# Pairing a nanobody with a charged helix and a greasy groove

The target is an antibiotic biosynthesis monooxygenase from Bacillales, or possibly one domain of it. The binder is a nanobody, a single antibody domain that reaches its target mainly through three loops, CDR1, CDR2 and CDR3. The site sets two chemical problems side by side. One is a helix face crowded with both acidic and basic side chains, where a poorly placed charge can repel as easily as attract. The other is a hydrophobic area built from helix, strand and loop residues, which rewards nonpolar bulk only where the shapes agree. A good binder has to satisfy both at once.

Every structure and every verdict on binding here is computed; no laboratory affinity measurement supports them.

Target sequence: MHIIHAHIHVKEEKRDAFLEEVKPLITGSQAEEGNITYRLYEDTEAPNQFVMLEEWVDQKAIDIHNETEHFKNFGKKAKDYFKQAPEVKVFAVTEQ

Starting nanobody: QVQLVETGGGLVQAGGSLRLSCAASGSTLSIYEVGWFRQAPGKEREFVATISGSGSFTYYADSVKGRFTISRDNGKNMVYLQMHSLKPEDTAIYYCAAALRAWYEDPDSFRYWGQGTQVTVSS

Computed backbone of the complex, before any changes:
């Protein structure tokens, strides 16, 4: 299993547009066969600071996800919403 | 953070072959997309090939299609560029680079770079 945390800083004036445009990304990602979890959370003490919490069965599922239209379509507009590039952390879980 | 080291460069005659290797340390390479790039003297760095983290997707520049093959061995934390039918215009410093693809496309997606290895193709 692979776990991804994408930390996202959204421009205050772009919040509503971001939350609307991220919906097709979330819905499309949750529909992928290899997706376990795909959910957006906001920091309760820091408005417009989000994390996308993602869980995928393996790296191939992530590679397939990166080729999808819902991922690419969101990526075309993402720079307009962000204060900075997202900070991404990936954790590969080895079965014991 | 991943550290990358290229090996396998050298001098070869036109029509010859070389295999470049990219060894990774400090992180598991399988979570990264890996690419090969090259830079000839006085020219901009150009894309050569990329391979996805699992190895399921590969992409090539038109100038190298059919001659170069990118591959990976995630068990050894290695990526390779097999080069055949080399031409003098393939002369360049070759760099491997790694990216963690965010959930959007970042123009600086390749954030980790090796120091490069020289390939010289004589006529």

Residues are numbered sequentially along each chain as shown, not by an antibody numbering scheme.

In the starting design, CDR2 lies on the target's charged helix. The binder's S52, G53 and S54 all hydrogen-bond to the target's D63, G53 through its backbone and S54 through both backbone and side chain. S54 also rests on Q59 and K60. The binder's F57 covers D63, I64 and E67, and its Y59 hydrogen-bonds to E67. Elsewhere, I31 in CDR1 and L100 in CDR3 touch V90 on a target strand. This is the first baseline.

## Step 1: S30->R/F57->S

This pair of swaps, one in CDR1 and one in CDR2, is predicted to weaken binding greatly, so the baseline stays. In the baseline, S30 only grazes the target's Q59, while F57 lies against D63, I64 and E67. With both changes made, the model no longer settles on a reliable placement, so the new contacts of R30 and S57 cannot be read. A likely contributor is the loss of phenylalanine's large nonpolar surface, since serine is small and polar. Because the swaps came together, though, the share owed to R30 remains open.

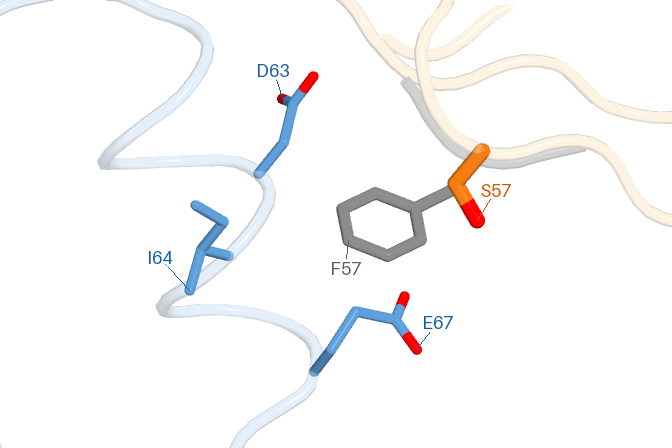
Close-up of F57->S, laid onto the earlier design's pose, with the old side chain in gray, the new one in orange and the target's D63, I64 and E67 in blue. Each close-up shows one of several predicted models, with close polar atoms joined by dashes; the discussion ignores those that don't recur across predictions.

## Step 2: F57->V

Here the CDR2 phenylalanine changes alone, and the variant is far less likely to bind, by the model. The baseline is unchanged. F57 starts with the same three helix neighbors, D63, I64 and E67, and once again the variant yields no dependable pose from which to read V57's contacts. Valine is nonpolar like phenylalanine, so greasiness by itself does not seem to be enough. The plausible inference is size: valine is much smaller and has no aromatic ring to spread over the helix.

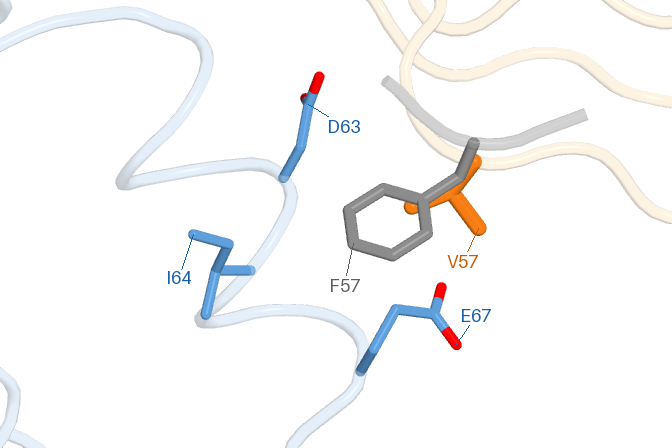
Close-up of F57->V with the target's D63, I64 and E67.

## Step 3: S54->T/R101->P

One swap is in CDR2 and the other in CDR3, and together they are predicted to strengthen binding. This design becomes the baseline. T54 keeps both of S54's hydrogen bonds to the target's D63 and its packing on Q59 and K60, and now packs on D63 as well. In CDR3, R101 had made only marginal contact with N66 and F71, whereas P101 sits against I62. Further along the loop, the binder's W103 gains contact with P86, and Y104 with K79 and A85.

Threonine is serine with an extra methyl group, which may account for the fuller packing at position 54. The prediction covers the pair, so neither swap can claim the gain.

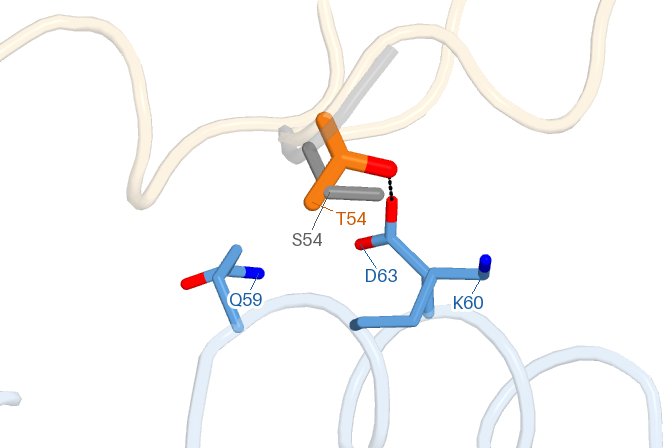
Close-up of S54->T with the target's Q59, K60 and D63.

## Step 4: G53->A/P101->Q

This second pairing of CDR2 and CDR3 is predicted to be helpful, and it is carried forward as the baseline. A53 retains the backbone hydrogen bond to the target's D63 that G53 made, and its small side chain adds packing on Q59. At position 101, proline's contact with I62 gives way to a glutamine that hydrogen-bonds to N66 and packs on F71 and V88.

The rest of the interface shifts too. The binder's Y59 gains a hydrogen bond to K72, while I31 loses V90 and W103 loses I8 and M52. One reasonable inference is that glutamine's polar end suits the polar N66, something proline's side chain cannot offer. How much each swap contributes is not separated.

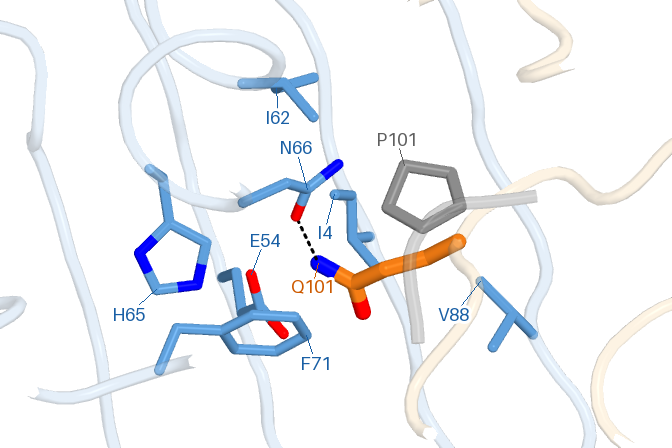
Close-up of P101->Q with the target's I4, E54, I62, H65, N66, F71 and V88.

## Step 5: Y59->H

A single CDR2 swap, this one is more likely to bind, by the model, and becomes the baseline. Y59 had hydrogen-bonded to both E67 and K72 on the target helix and packed on E67. H59 keeps the hydrogen bond and packing at E67 but gives up K72. In CDR3, the binder's Y104 gains a hydrogen bond to the backbone of Q84, and D108 comes to rest on K79.

Histidine can carry a positive charge, which would suit an acidic neighbor such as E67, but that is only an inference. The contacts at position 59 alone do not explain the gain, since one of them is lost.

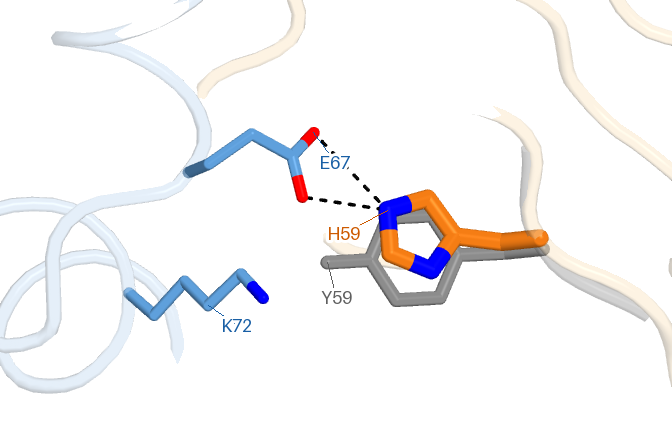
Close-up of Y59->H with the target's E67 and K72.

## Step 6: A53->R

Replacing the small CDR2 alanine with arginine is predicted to weaken binding, and the baseline holds. On local contacts alone this is surprising. A53 packs on the target's Q59 and makes a backbone hydrogen bond to D63; R53 preserves both, adds packing on I62 and forms a salt bridge with D63. The binder's E33 also gains a hydrogen bond to N66.

The losses lie elsewhere: T54 no longer packs on K60, L100 leaves K89, and Y104 loses its hydrogen bond to the backbone of Q84. Perhaps the much larger side chain disturbs how the neighboring parts settle. An added salt bridge evidently does not guarantee a better prediction.

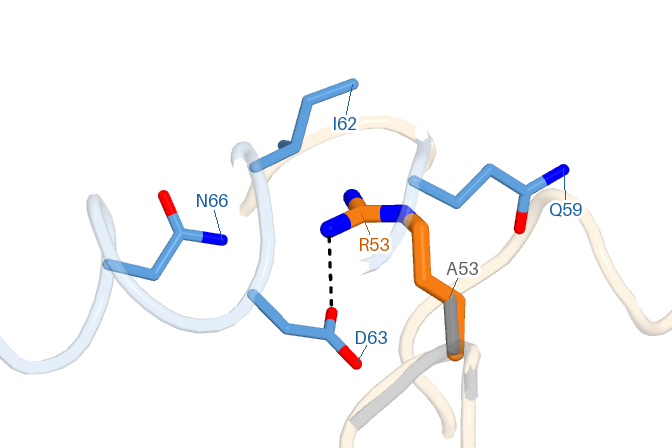
Close-up of A53->R with the target's Q59, I62, D63 and N66.

## Step 7: L100->F/A102->V

Two CDR3 side chains grow larger here, and the combination is predicted to be harmful. The baseline does not move. F100 touches the same strand residues as L100 did, V88, K89 and V90, and V102 grazes F71 just as A102 did.

What changes is CDR2, where A53 loses its backbone hydrogen bond to D63 and both T54 and S56 lose their packing on K60. Added bulk in CDR3 could be shifting the binder slightly on the helix, but the contacts do not prove it, nor do they show which swap matters more.

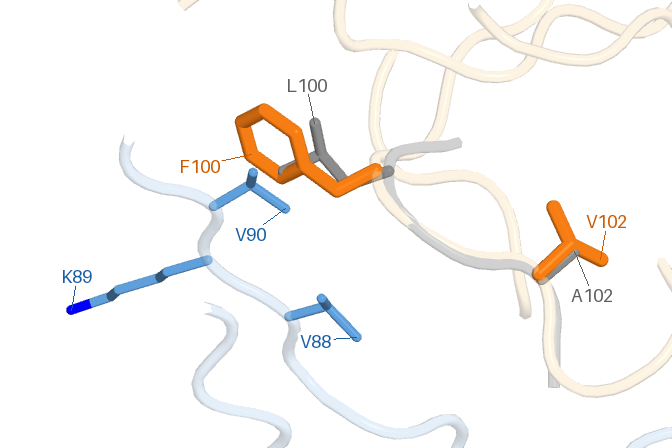
Close-up of L100->F/A102->V with the target's V88, K89 and V90.

## Step 8: Y104->N

With asparagine in place of this CDR3 tyrosine, the design is less likely to bind, by the model, and the baseline stays. Y104 is well occupied: it packs on the target's A78, K79, F82 and A85, and its side chain hydrogen-bonds to the backbone of Q84. N104 holds no lasting contact with the target. Nearby, W103 loses A6 and F82, and D108 loses its packing on K79. Asparagine is polar but small and lacks a ring, so it probably cannot cover the surface that tyrosine does.

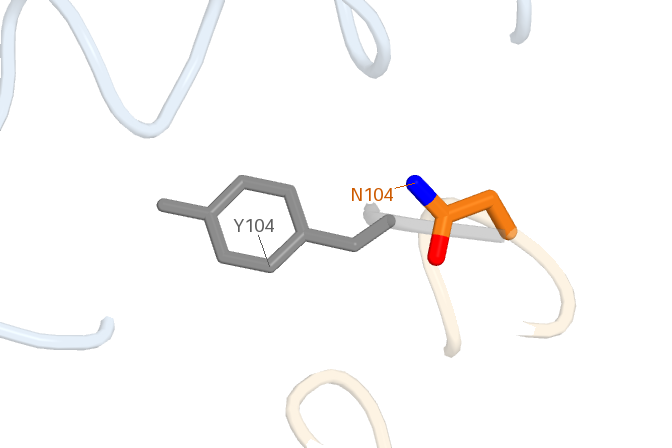
Close-up of Y104->N, with the old binder laid onto the new pose; no target residue is close enough to be drawn.

## Step 9: Y104->F/D108->R

This CDR3 pair is predicted to weaken binding by a large margin, leaving the baseline in place. F104 keeps the aromatic ring but not the hydroxyl. It loses all of Y104's contacts, including the hydrogen bond to the backbone of Q84, and packs on G75 instead. At position 108, an aspartate that forms a salt bridge with the target's K79 becomes an arginine close to that same lysine.

The binder's D106 also loses its salt bridge with K79, L100 loses K89 and W103 loses A6. Placing positive beside positive is the clearest likely problem, although the effect of Y104->F is not isolated.

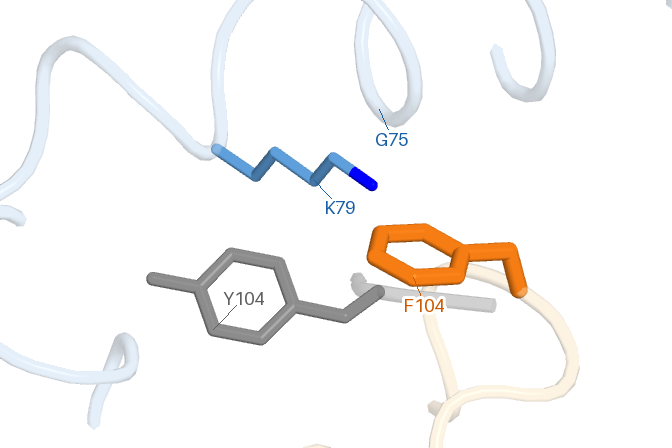
Close-up of Y104->F, with the old binder laid onto the new pose, showing the target's G75 and K79.

## Step 10: T54->S/S56->K

Both swaps fall in CDR2, and together they make the design far less likely to bind, by the model. The baseline is kept. S54 still makes the backbone and side-chain hydrogen bonds to the target's D63, but the packing that T54 had on Q59, K60 and D63 is gone. S56 had packed on K60; K56 now sits near it with the same positive charge.

Y104 gains a hydrogen bond to the backbone of A85, while A53 loses its own to D63. Repulsion between the two lysines is a plausible cause, with the lost methyl group of T54 as a possible partner. The pair does not show how the harm divides.

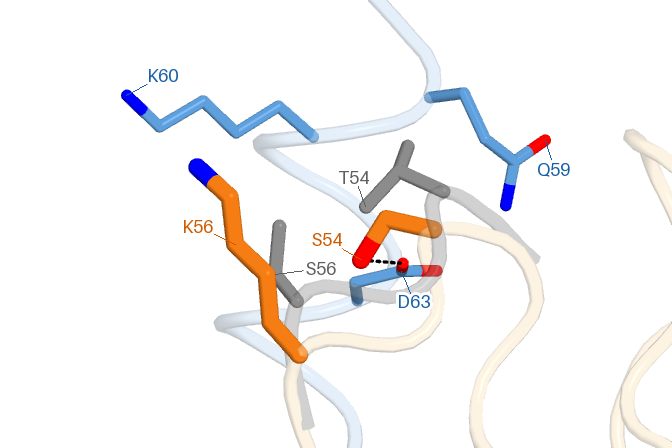
Close-up of T54->S/S56->K with the target's Q59, K60 and D63.

## Step 11: S56->G/F57->L

Neighboring CDR2 residues change together, and the result is predicted to be strongly harmful; the baseline remains. G56 has no side chain to pack on the target's K60 and keeps no steady contact. L57 still reaches D63 and E67 but loses I64. T54 also leaves K60, and Y104 loses both F82 and its hydrogen bond to the backbone of Q84.

Leucine is nonpolar and fairly large, yet it is not aromatic, and a flat ring may be what this helix surface favors. Since S56->G came along, that remains a suggestion.

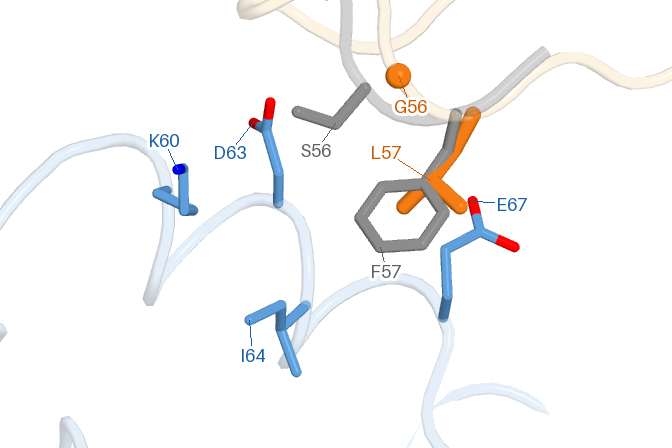
Close-up of S56->G/F57->L with the target's K60, D63, I64 and E67.

## Step 12: S52->N

A single CDR2 swap between two polar residues is predicted to weaken binding greatly, and the baseline stands. S52 both hydrogen-bonds to and packs on the target's D63. N52 keeps the packing but not the hydrogen bond. Around it, A53 loses its backbone hydrogen bond to D63, and T54 and S56 lose their packing on K60. Asparagine can hydrogen-bond in principle, so the likelier issue is its larger size in a spot that serine fits.

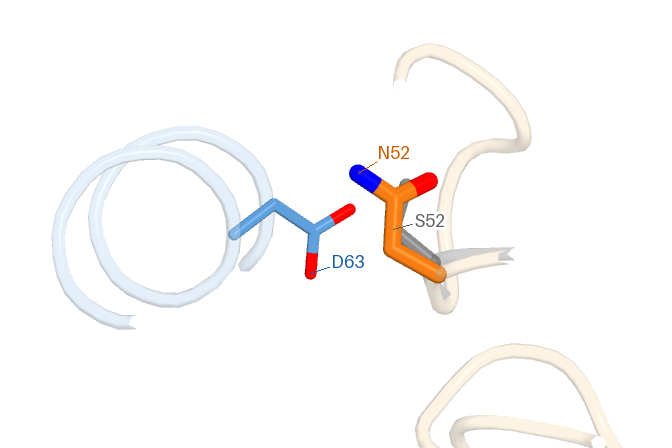
Close-up of S52->N with the target's D63.

## Step 13: F57->H

Histidine at this CDR2 position makes the design far less likely to bind, by the model, so the baseline is retained. F57 spans the target's D63, I64 and E67, while H57 touches only E67. S56 loses K60, and Y104 loses F82 and its hydrogen bond to the backbone of Q84. Histidine has an aromatic ring, but a smaller and more polar one, which probably makes it a weaker cover for I64.

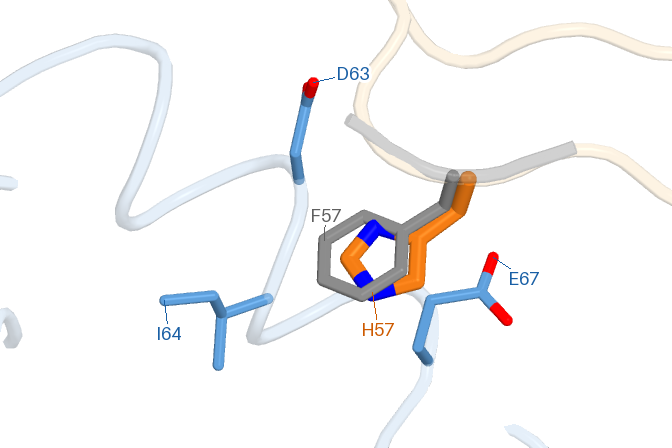
Close-up of F57->H with the target's D63, I64 and E67.

## Step 14: S30->N

This CDR1 swap is predicted to be harmless, with binding about the same, and the baseline is not replaced. S30 only brushes the target's Q59, and N30 does likewise. Exchanging one small polar side chain for another at the edge of the interface would be expected to matter little.

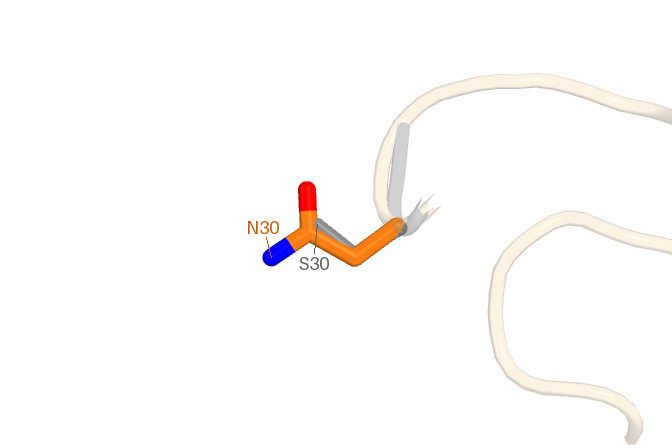
Close-up of S30->N; no target residue is close enough to be drawn.

## Step 15: Q101->T

Threonine at this CDR3 position is predicted to weaken binding, and the baseline persists. Q101 hydrogen-bonds to the target's N66 and packs on F71 and V88. T101 keeps the packing but loses the hydrogen bond, and Y104 loses its own to the backbone of Q84. Threonine is polar too, but its shorter side chain may not reach N66.

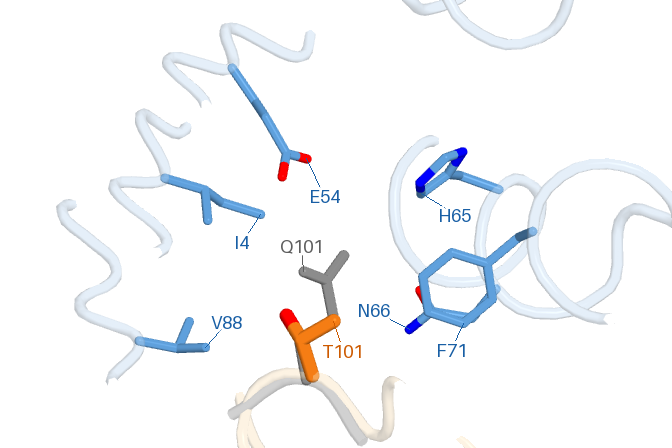
Close-up of Q101->T with the target's I4, E54, H65, N66, F71 and V88.

## Step 16: A53->Q/G55->N

Two larger polar residues enter CDR2, and the pair is predicted to be harmful by a wide margin. The baseline is unchanged. Q53 still packs on the target's Q59 but loses A53's backbone hydrogen bond to D63. N55, like G55, only skims D63. T54 and S56 both lose K60, and Y104 loses F82. A new salt bridge between the binder's R111 and the target's E87 does not offset this in the prediction. Extra bulk in a tight stretch of CDR2 is a reasonable suspect, with the blame unassigned between the two swaps.

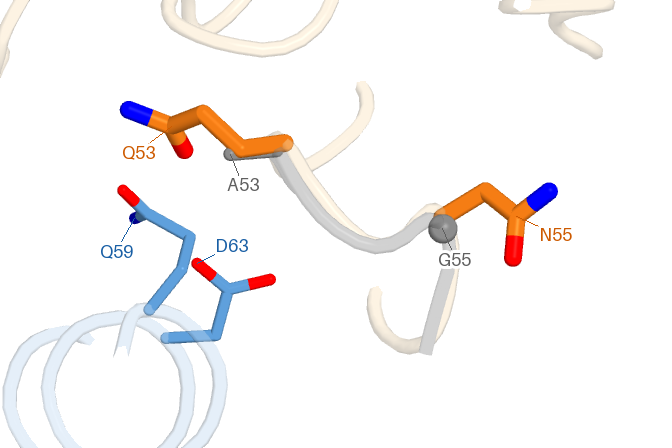
Close-up of A53->Q/G55->N with the target's Q59 and D63.

## The design that stands at the end

The overall best is the design from step 5. It differs from the start by S54->T, R101->Q, G53->A and Y59->H, and is predicted to bind far more strongly than the starting nanobody.

Final nanobody: QVQLVETGGGLVQAGGSLRLSCAASGSTLSIYEVGWFRQAPGKEREFVATISATGSFTHYADSVKGRFTISRDNGKNMVYLQMHSLKPEDTAIYYCAAALQAWYEDPDSFRYWGQGTQVTVSS

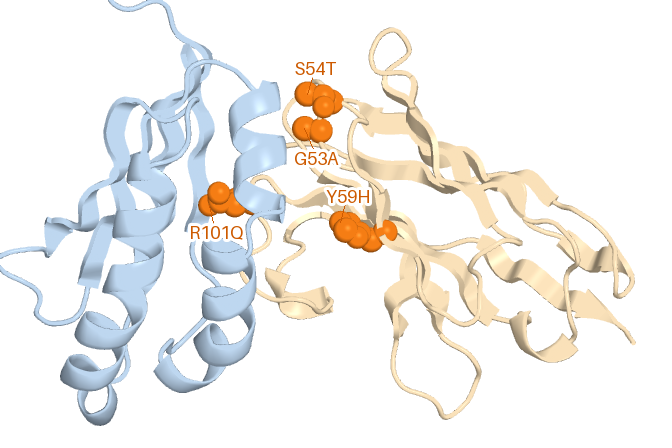
The whole final complex, with the target in pale blue, the binder in pale orange and the side chains that differ from the start as orange spheres.

## What this target wants from a binder

The predictions favor a CDR2 that sits closely on the helix around the target's D63. Small residues suit the binder's positions 52 and 53: serine at 52 outperforms asparagine, and alanine at 53 outperforms arginine. Threonine at 54 appears in the best design, holding D63 while packing on Q59 and K60, though its advantage over serine was never tested alone. Position 57 gives the firmest lesson. It calls for phenylalanine, since valine and histidine each do far worse alone, and serine and leucine do far worse in company. Histidine at 59 is favored over tyrosine beside E67.

In CDR3, glutamine at 101 is favored over threonine, in keeping with its link to N66. Tyrosine at 104 is favored over asparagine, pairing broad packing with a hydrogen bond to the backbone of Q84. In the final model, W103 fills the hydrophobic area formed by A6, L25, F71, F74, F82 and P86, though it was never varied. D106 and D108 both form salt bridges with K79.

The main things to avoid are positive charges near the target's K60 and K79, although both such swaps came with a partner. Extra bulk in CDR2 at 52 or 53 is also disfavored, even when it brings a new salt bridge. CDR1 position 30 appears tolerant of asparagine, and its tolerance of arginine is unresolved.